Redesigning a nanobody against the Volvox carteri sexual inducer glycoprotein

The starting design was a nanobody, a single antibody domain with three variable loops (CDR1, CDR2 and CDR3) on a supporting framework. It had no reliably modelled position on its target, the sexual inducer glycoprotein of Volvox carteri. All structures and outcomes described here were predicted by computation, and none was checked by experiment.

Target sequence: SLLAVCLVFMAVGLCTGQIVDVKFPSCRCERELTPFAIKSAATQLTSRNPGVVNLYCFEIGIVNSGSGACYTEPASQNLSKVSVYAQAAQRDRLSAFGVLLAGAPVSNMTYLTPRWDSLNMTTISNLNFSKTQANGTRICLELFKPTTINEFCEREGASGSFCWVALFNDNNCVPPNSTVVISKRLCCPRFQSFLSP

Starting nanobody sequence: QVQLQESGGGLVQAGGSLRLSCAASGYISSIFSMGWYRQAPGKEREFVAAIYRSGSTYYADSVKGRFTISRDNAKNTVYLQMNSLKPEDTAVYYCAAIERRRSGPDVYWGQGTQVTVSS

Computed backbone of the complex, before any changes:
């Protein structure tokens, strides 16, 4: 069955039919885990302008134990940048990124103007969060109504109400075909974060 | 700082057409979108259509194909051409202008114009 095949391949790091290899993020970086992750449950909150925008938040969690080059990389002990995989046609629907520290009410949200590293990749950079600062922090999308993450986020045809979110140890997007030598290991693990029905 | 004046509402028979106008004045250089919302008696205000500084447009599903939003930059005016009107389109239509600020979007509202579609 599909479940049995997934269990076998998960033991060897492969699960057919449940893992979609998407073209995101489109930067030169390794997708191995760092200490930073995005929780699988996304949240819709009531925005400060509820008649105008929908507010969707992705919560950062900390991977407390791990190995591998991206996990131990000194640059990966701070979070530099977050990107969301978005449909190019929906770019004008994004009003702002919001940063909501752990435990803070929406009234205390910090709003940042969206940047676009590519047609499909909207980004907030220069975070410089330690693990303590990042843990429980939510990165939020303010989308003009009636747009939800269903219309906004790119999923390359996959069903469901989720976004791909990537976490970076570097503020720059080095082009994928670049040969520039960079002394640190560039790391950009990506995660699906789902809004419950 | 931004003032919005709607016009063009009225009474129309089902299947008919109306064109709403919204003229903006004041400090309009920071406005990145303008649009229309509507509110029927006993219902929440709902989005109808928007046009962005980029020129892109977006419509609620209930009005796609029947309504067209457009902009005259020289007059700082947006229009909503409403065709094939239905009784359920009856509402007060509000113009909105959205200014992007570091503290989140500010929304400026017009006073509203009544549209009534009789069957």

Residues are numbered sequentially along each chain, without an antibody numbering scheme. Every replacement was made in the nanobody, and each round was compared with the reference, meaning the best design up to that point.

Round 1 combined S56T + S103G, and computed binding went down slightly. The first replacement added a methyl group in CDR2, while the second removed a side chain in CDR3, giving the backbone more freedom. Neither design had a dependable placement on the target, so no contact could explain the difference. The starting design remained the reference.

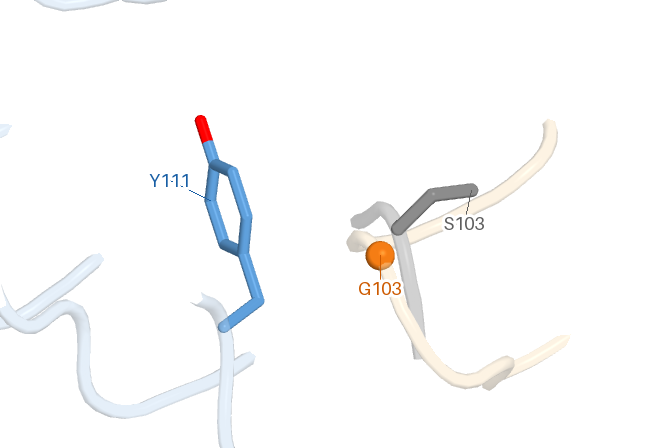
S103G with target Y111, with the old side chain in gray, the new one in orange and the target in blue. Throughout, dashed lines are the polar contacts of just the one model drawn; a bond that most other predictions lack is treated as absent in the text.

Round 2 tried F32S + R100K, which left computed binding about the same. CDR1 lost an aromatic ring, and CDR3 exchanged one long, positively charged side chain for another. With the complex still uncertain, two harmless changes could not be told from two that cancelled. Neither was kept.

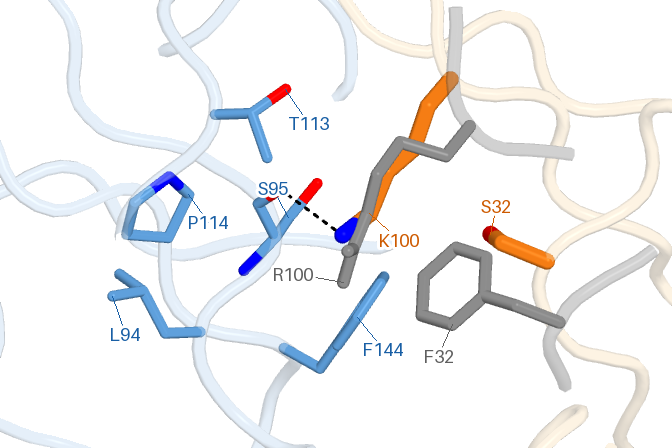
F32S + R100K with target L94, S95, T113, P114 and F144.

In round 3, F32D + R100L was predicted to diminish binding. The same positions now carried an acid and a branched hydrocarbon, making the nanobody less positive. Either change might have been responsible, and there was no trustworthy interface to decide between them.

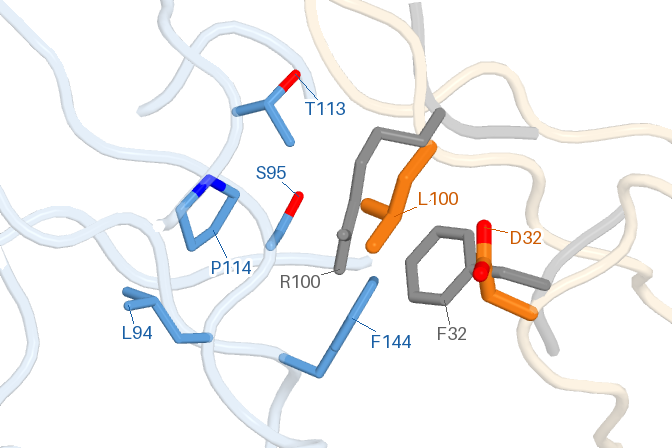
F32D + R100L with target L94, S95, T113, P114 and F144.

Round 4 paired F32S + Y52R, and computed binding fell. Aromatic rings in CDR1 and CDR2 gave way to a small polar group and a flexible charged one. This may have removed useful packing surface, although the nanobody's position remained unresolved.

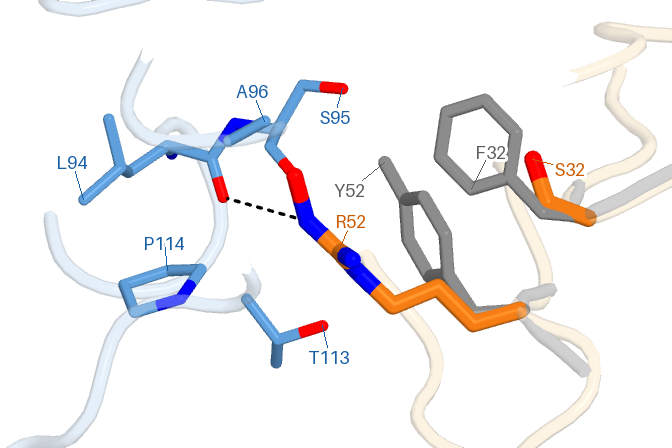
F32S + Y52R with target L94, S95, A96, T113 and P114, the old binder superimposed on the new pose.

With R102M + V107L in round 5, computed binding went down. Both lay in CDR3, where methionine removed a positive charge and leucine moved a hydrophobic branch farther from the backbone. Making the loop more hydrophobic in this way did not produce a defined interface.

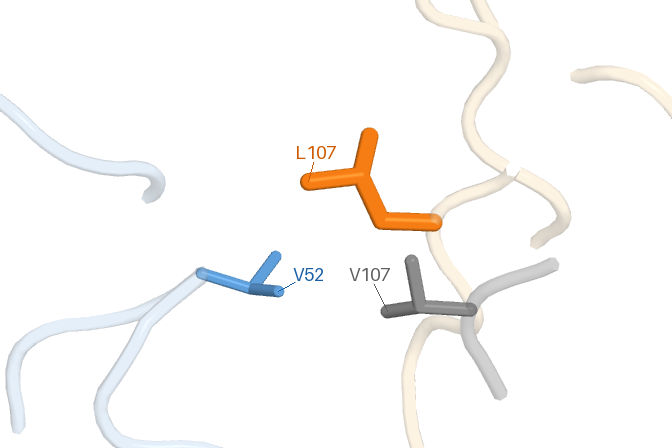
V107L with target V52.

Round 6 tested S103I + V107L, which was predicted to diminish binding. Both replacements added hydrophobic bulk to CDR3, again without a credible docking arrangement. Its presence in two unfavorable pairs cast suspicion on V107L, but did not isolate its effect.

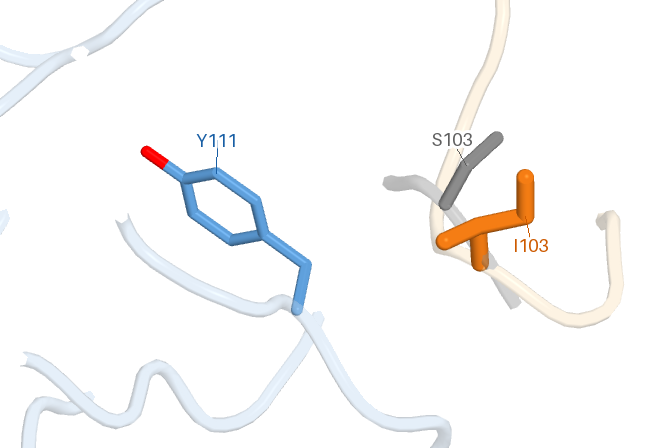
S103I with target Y111, the old binder superimposed on the new pose.

Round 7 introduced I98Y + P105Y, and computed binding dropped. Two large rings bearing hydroxyl groups entered CDR3, one in place of a proline that had restricted the backbone. The modelled complex was too uncertain to show whether either ring was accommodated.

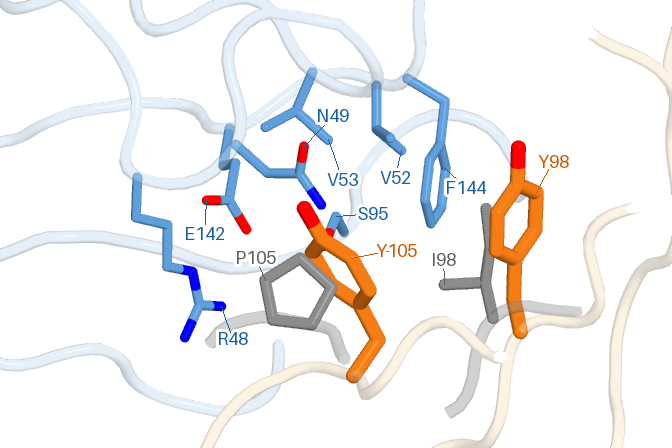
I98Y + P105Y with target R48, N49, V52, V53, S95, E142 and F144.

Round 8 made the single replacement R100Y, which lowered computed binding. Here the loss could be assigned to one CDR3 position. No reliable contacts were available, but together with rounds 2 and 3, the result suggested that a flexible, positive side chain suited position 100 better than an uncharged one.

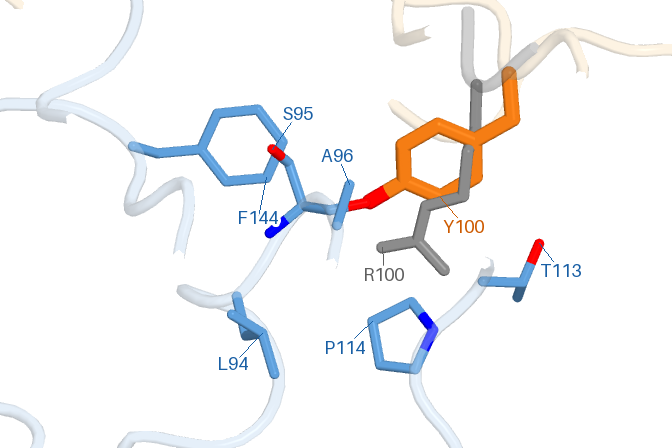
R100Y with target L94, S95, A96, T113, P114 and F144.

In round 9, Y52R + S103G sent computed binding down. Each replacement had already appeared in an unfavorable pair, and combining them still left the nanobody without a settled position. The loss of the CDR2 ring, a looser CDR3, or both could have contributed.

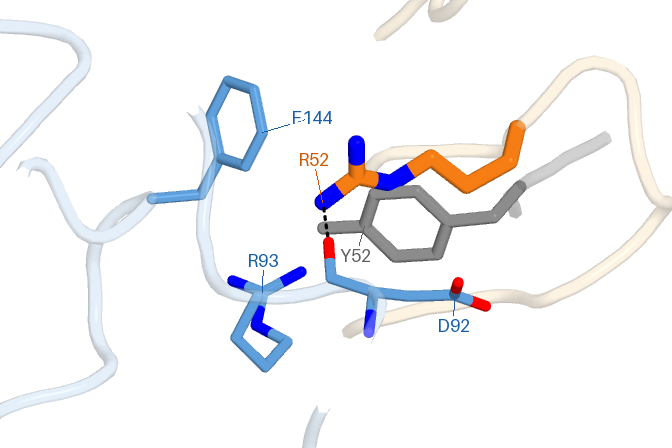
Y52R with target D92, R93 and F144.

Round 10 tried Y58W, and computed binding was essentially unchanged. Tryptophan kept this CDR2 position aromatic while enlarging the ring system, but no well-defined complex emerged. The starting design was still the reference.

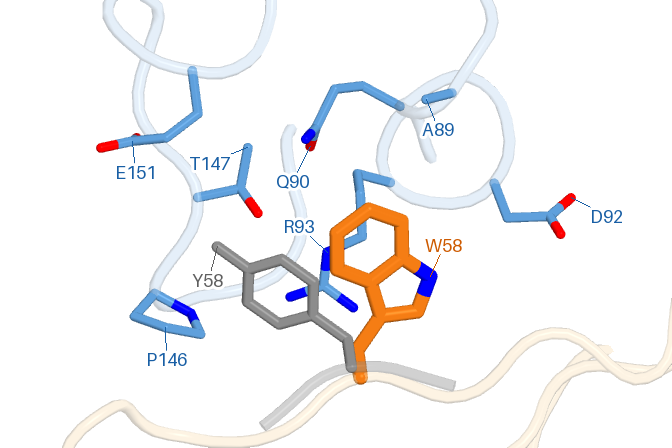
Y58W with target A89, Q90, D92, R93, P146, T147 and E151.

Round 11 tested P105F, which was predicted to boost binding. The nanobody now took up a well-defined position, with F105 in CDR3 resting against target N49, V52, V53, S95 and F144. The target's valines and phenylalanine offered a nonpolar surface well suited to an aromatic ring, and removing proline may also have let the loop adjust. The similar tyrosine in round 7 might have been hindered by its hydroxyl group or by the accompanying I98Y. The P105F design became the reference.

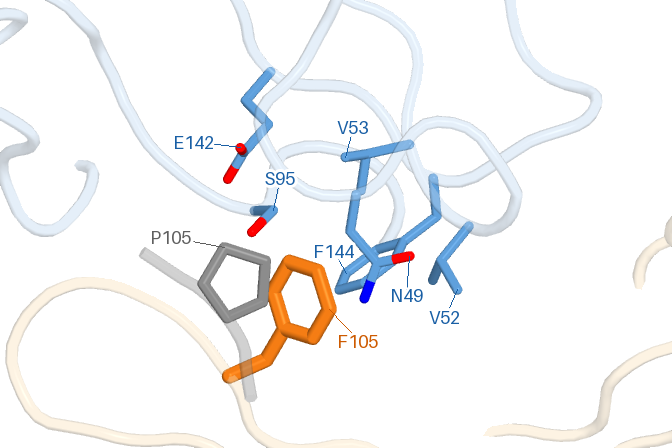
P105F with target N49, V52, V53, S95, E142 and F144.

Round 12 combined R100V + G104L, and computed binding went down sharply. In the reference, nanobody R100 had donated a hydrogen bond to the backbone of target S95, while nanobody G104 only grazed target R48 and S95. The variant lost its defined placement. Valine's side chain could not make that bond, and leucine may have crowded the interface or disfavored a bend that glycine allowed in CDR3. The two effects could not be separated.

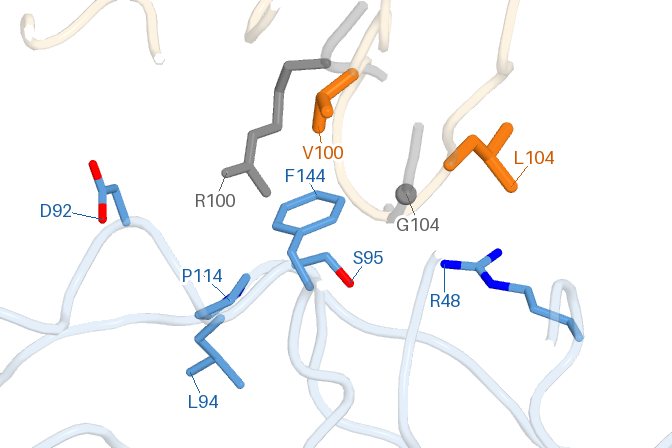
R100V + G104L with target R48, D92, L94, S95, P114 and F144.

In round 13, Y52R + F105S was predicted to diminish binding greatly. Nanobody Y52 had lain against target D92 and R93 and formed a hydrogen bond with the latter, while nanobody F105 had covered the nonpolar patch. Without these rings, the complex became uncertain again. Arginine may have been repelled by target R93, and serine was probably too small and polar to stand in for phenylalanine.

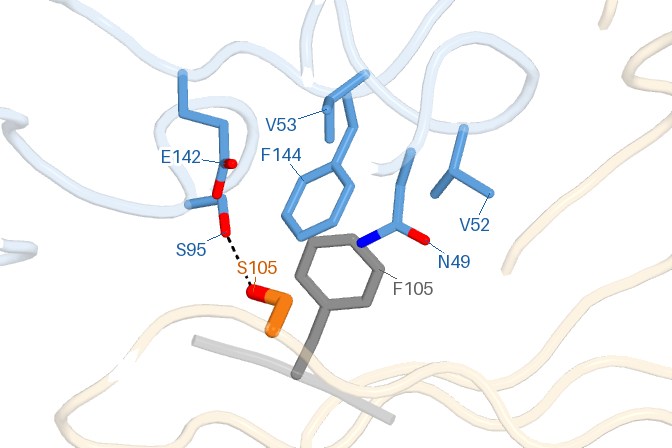
F105S with target N49, V52, V53, S95, E142 and F144.

Round 14 paired R100K + V107I, and computed binding went up substantially. Nanobody K100 formed a hydrogen bond to the backbone of target L94, whereas arginine had reached that of target S95. Nanobody I107 lay against target V52, as valine had, and nanobody F105 lost its contact with target S95. Isoleucine's extra carbon may have improved the nonpolar fit while preserving the branch near the backbone that leucine lacks. These modest contact changes did not fully explain so large a gain, and neither replacement could be credited alone. Both entered the reference.

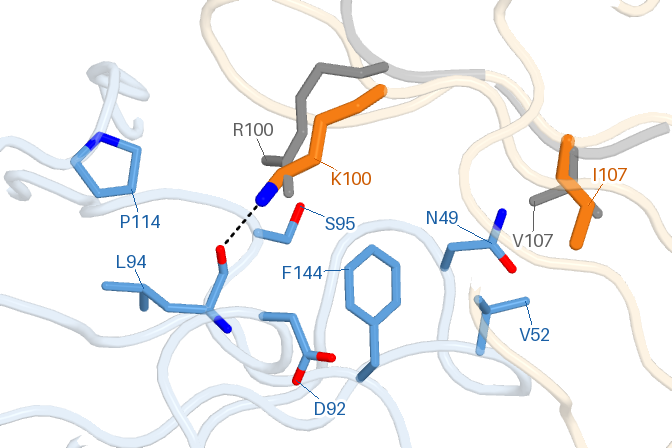
R100K + V107I with target N49, V52, D92, L94, S95, P114 and F144.

Round 15 made the single replacement K100T, and computed binding fell steeply. The lysine's hydrogen bond to the backbone of target L94 was gone, and the nanobody could no longer be placed reliably. Threonine can also donate a hydrogen bond, but it is short and uncharged. Position 100 therefore seemed to need reach, positive charge or both, consistent with the earlier leucine, tyrosine and valine variants.

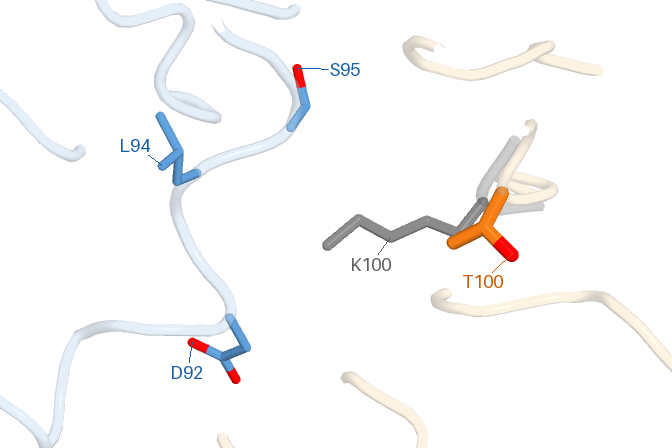
K100T with target D92, L94 and S95.

Round 16 tested F105S alone, which was predicted to diminish binding severely. The ring had been in contact with target N49, V52, V53 and F144, and with serine there was no dependable complex. Because serine also lacks proline's backbone restriction, the result suggested that the benefit in round 11 had depended on the ring itself.

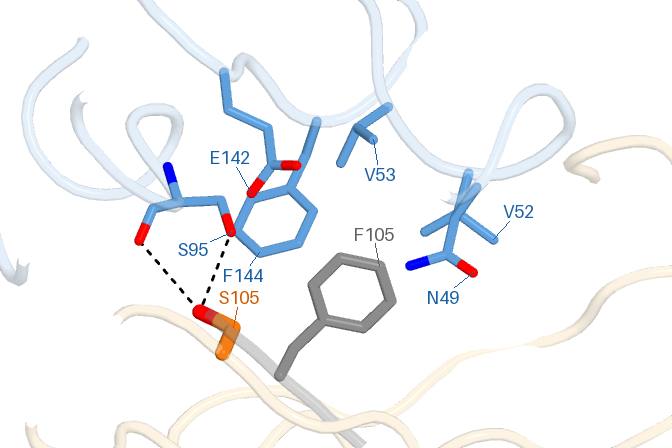
F105S with target N49, V52, V53, S95, E142 and F144.

In round 17, K100R + S103A was predicted to boost binding greatly. The restored arginine formed hydrogen bonds to the backbone of both target L94 and S95, where lysine had reached only L94. Its broad guanidinium group is well suited to bridging neighboring carbonyl oxygens. Nanobody A103 kept serine's packing against target Y111 and L112 and its backbone hydrogen bond to target R48. Its backbone also bonded to target T113, which lost its bond to the backbone of nanobody R102. A methyl group may have suited the largely nonpolar neighbors better than a hydroxyl did, but the gain belonged to the pair. This design became the reference.

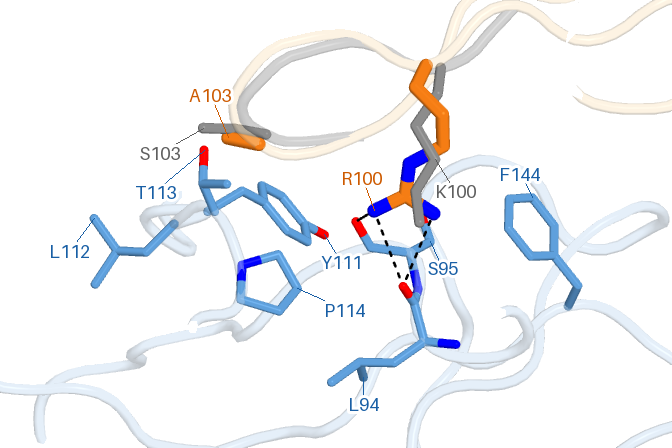
K100R + S103A with target L94, S95, Y111, L112, T113, P114 and F144.

Round 18 introduced S56K + T57L in CDR2, and computed binding went up slightly. Serine had made no lasting contact, whereas the longer, positive K56 formed a salt bridge with target D92 and a hydrogen bond to the backbone of target A89. Position 57 did not engage the target consistently before or after. Elsewhere, nanobody R100 came to rest against target F144, nanobody G104 gained a hydrogen bond between its backbone and that of target S95, and nanobody Y52 stopped packing against target R93. The lysine was a plausible but unproven source of the small gain, and both replacements were carried into the reference.

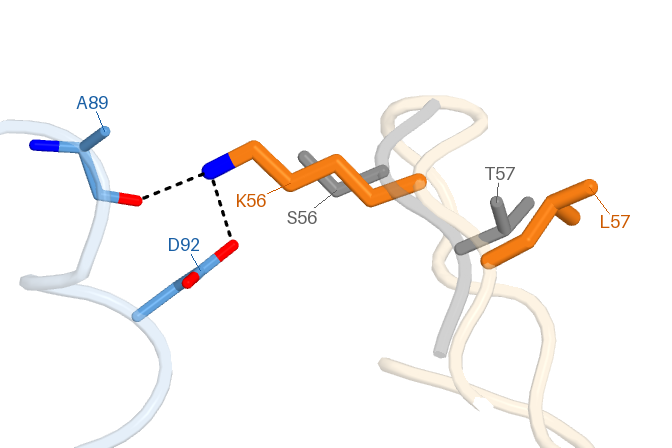
S56K + T57L with target A89 and D92.

Round 19 tried K56T + Y58H, and computed binding held roughly steady. Threonine gave up the lysine's bonds to target A89 and D92. Histidine kept the tyrosine's packing against target R93, adding a hydrogen bond to it and a contact with target P146. Nanobody Y52 regained its packing against target R93, while nanobody G104 lost its backbone bond to target S95. The gains and losses may have balanced, and the reference was retained.

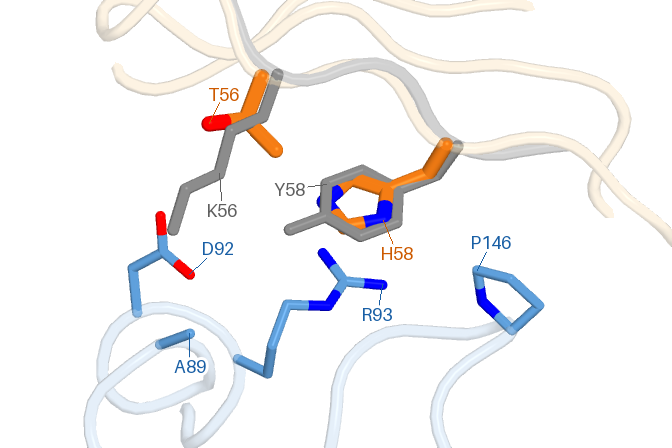
K56T + Y58H with target A89, D92, R93 and P146.

The best design overall was that of round 18, carrying S56K + T57L + S103A + P105F + V107I, with position 100 back at its original arginine. Its predicted binding was far stronger than that of the starting design, and its interface was modelled with confidence.

Final nanobody sequence: QVQLQESGGGLVQAGGSLRLSCAASGYISSIFSMGWYRQAPGKEREFVAAIYRSGKLYYADSVKGRFTISRDNAKNTVYLQMNSLKPEDTAVYYCAAIERRRAGFDIYWGQGTQVTVSS

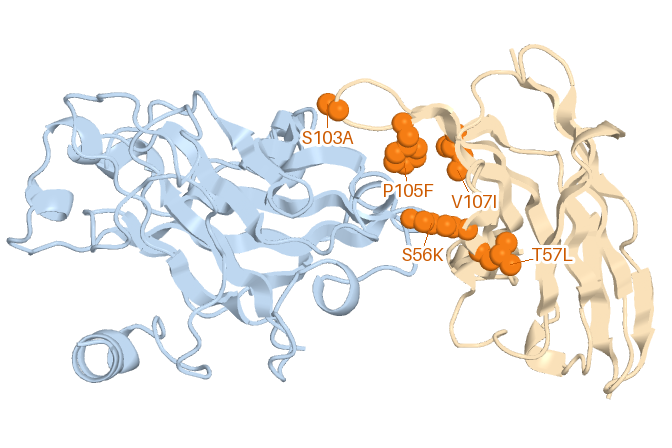
The whole final complex, with the target in pale blue, the binder in pale orange and the side chains that differ from the start as orange spheres.

Taken together, the predictions favored a binder that covered the target's nonpolar patch at V52, V53 and F144 while forming hydrogen bonds to the target backbone at L94 and S95. The clearest needs lay in CDR3: phenylalanine at position 105 for the patch, and a long, positive side chain, arginine or lysine, at position 100 for the backbone. Paired replacements also supported isoleucine at 107 against target V52 and a small alanine at 103 against target Y111 and L112. Around this core, nanobody F32 and I98 met target F144, framework Y37 and W109 met target V52, and framework F47 lay against target K145 and P146. In CDR2, Y52 and Y58 engaged the target's charged D92 and R93 region, where a lysine at binder position 56 appeared to offer at most a modest benefit.

The predictions argued most directly against serine at binder position 105 and against threonine or tyrosine at 100. With less certainty, because they were tested only in pairs, they also disfavored aspartate at 32, arginine at 52, glycine or isoleucine at 103, and leucine at 104 or 107. Added hydrophobic bulk was not favored in general, and appeared to raise computed binding only where its shape suited the target's nonpolar surface.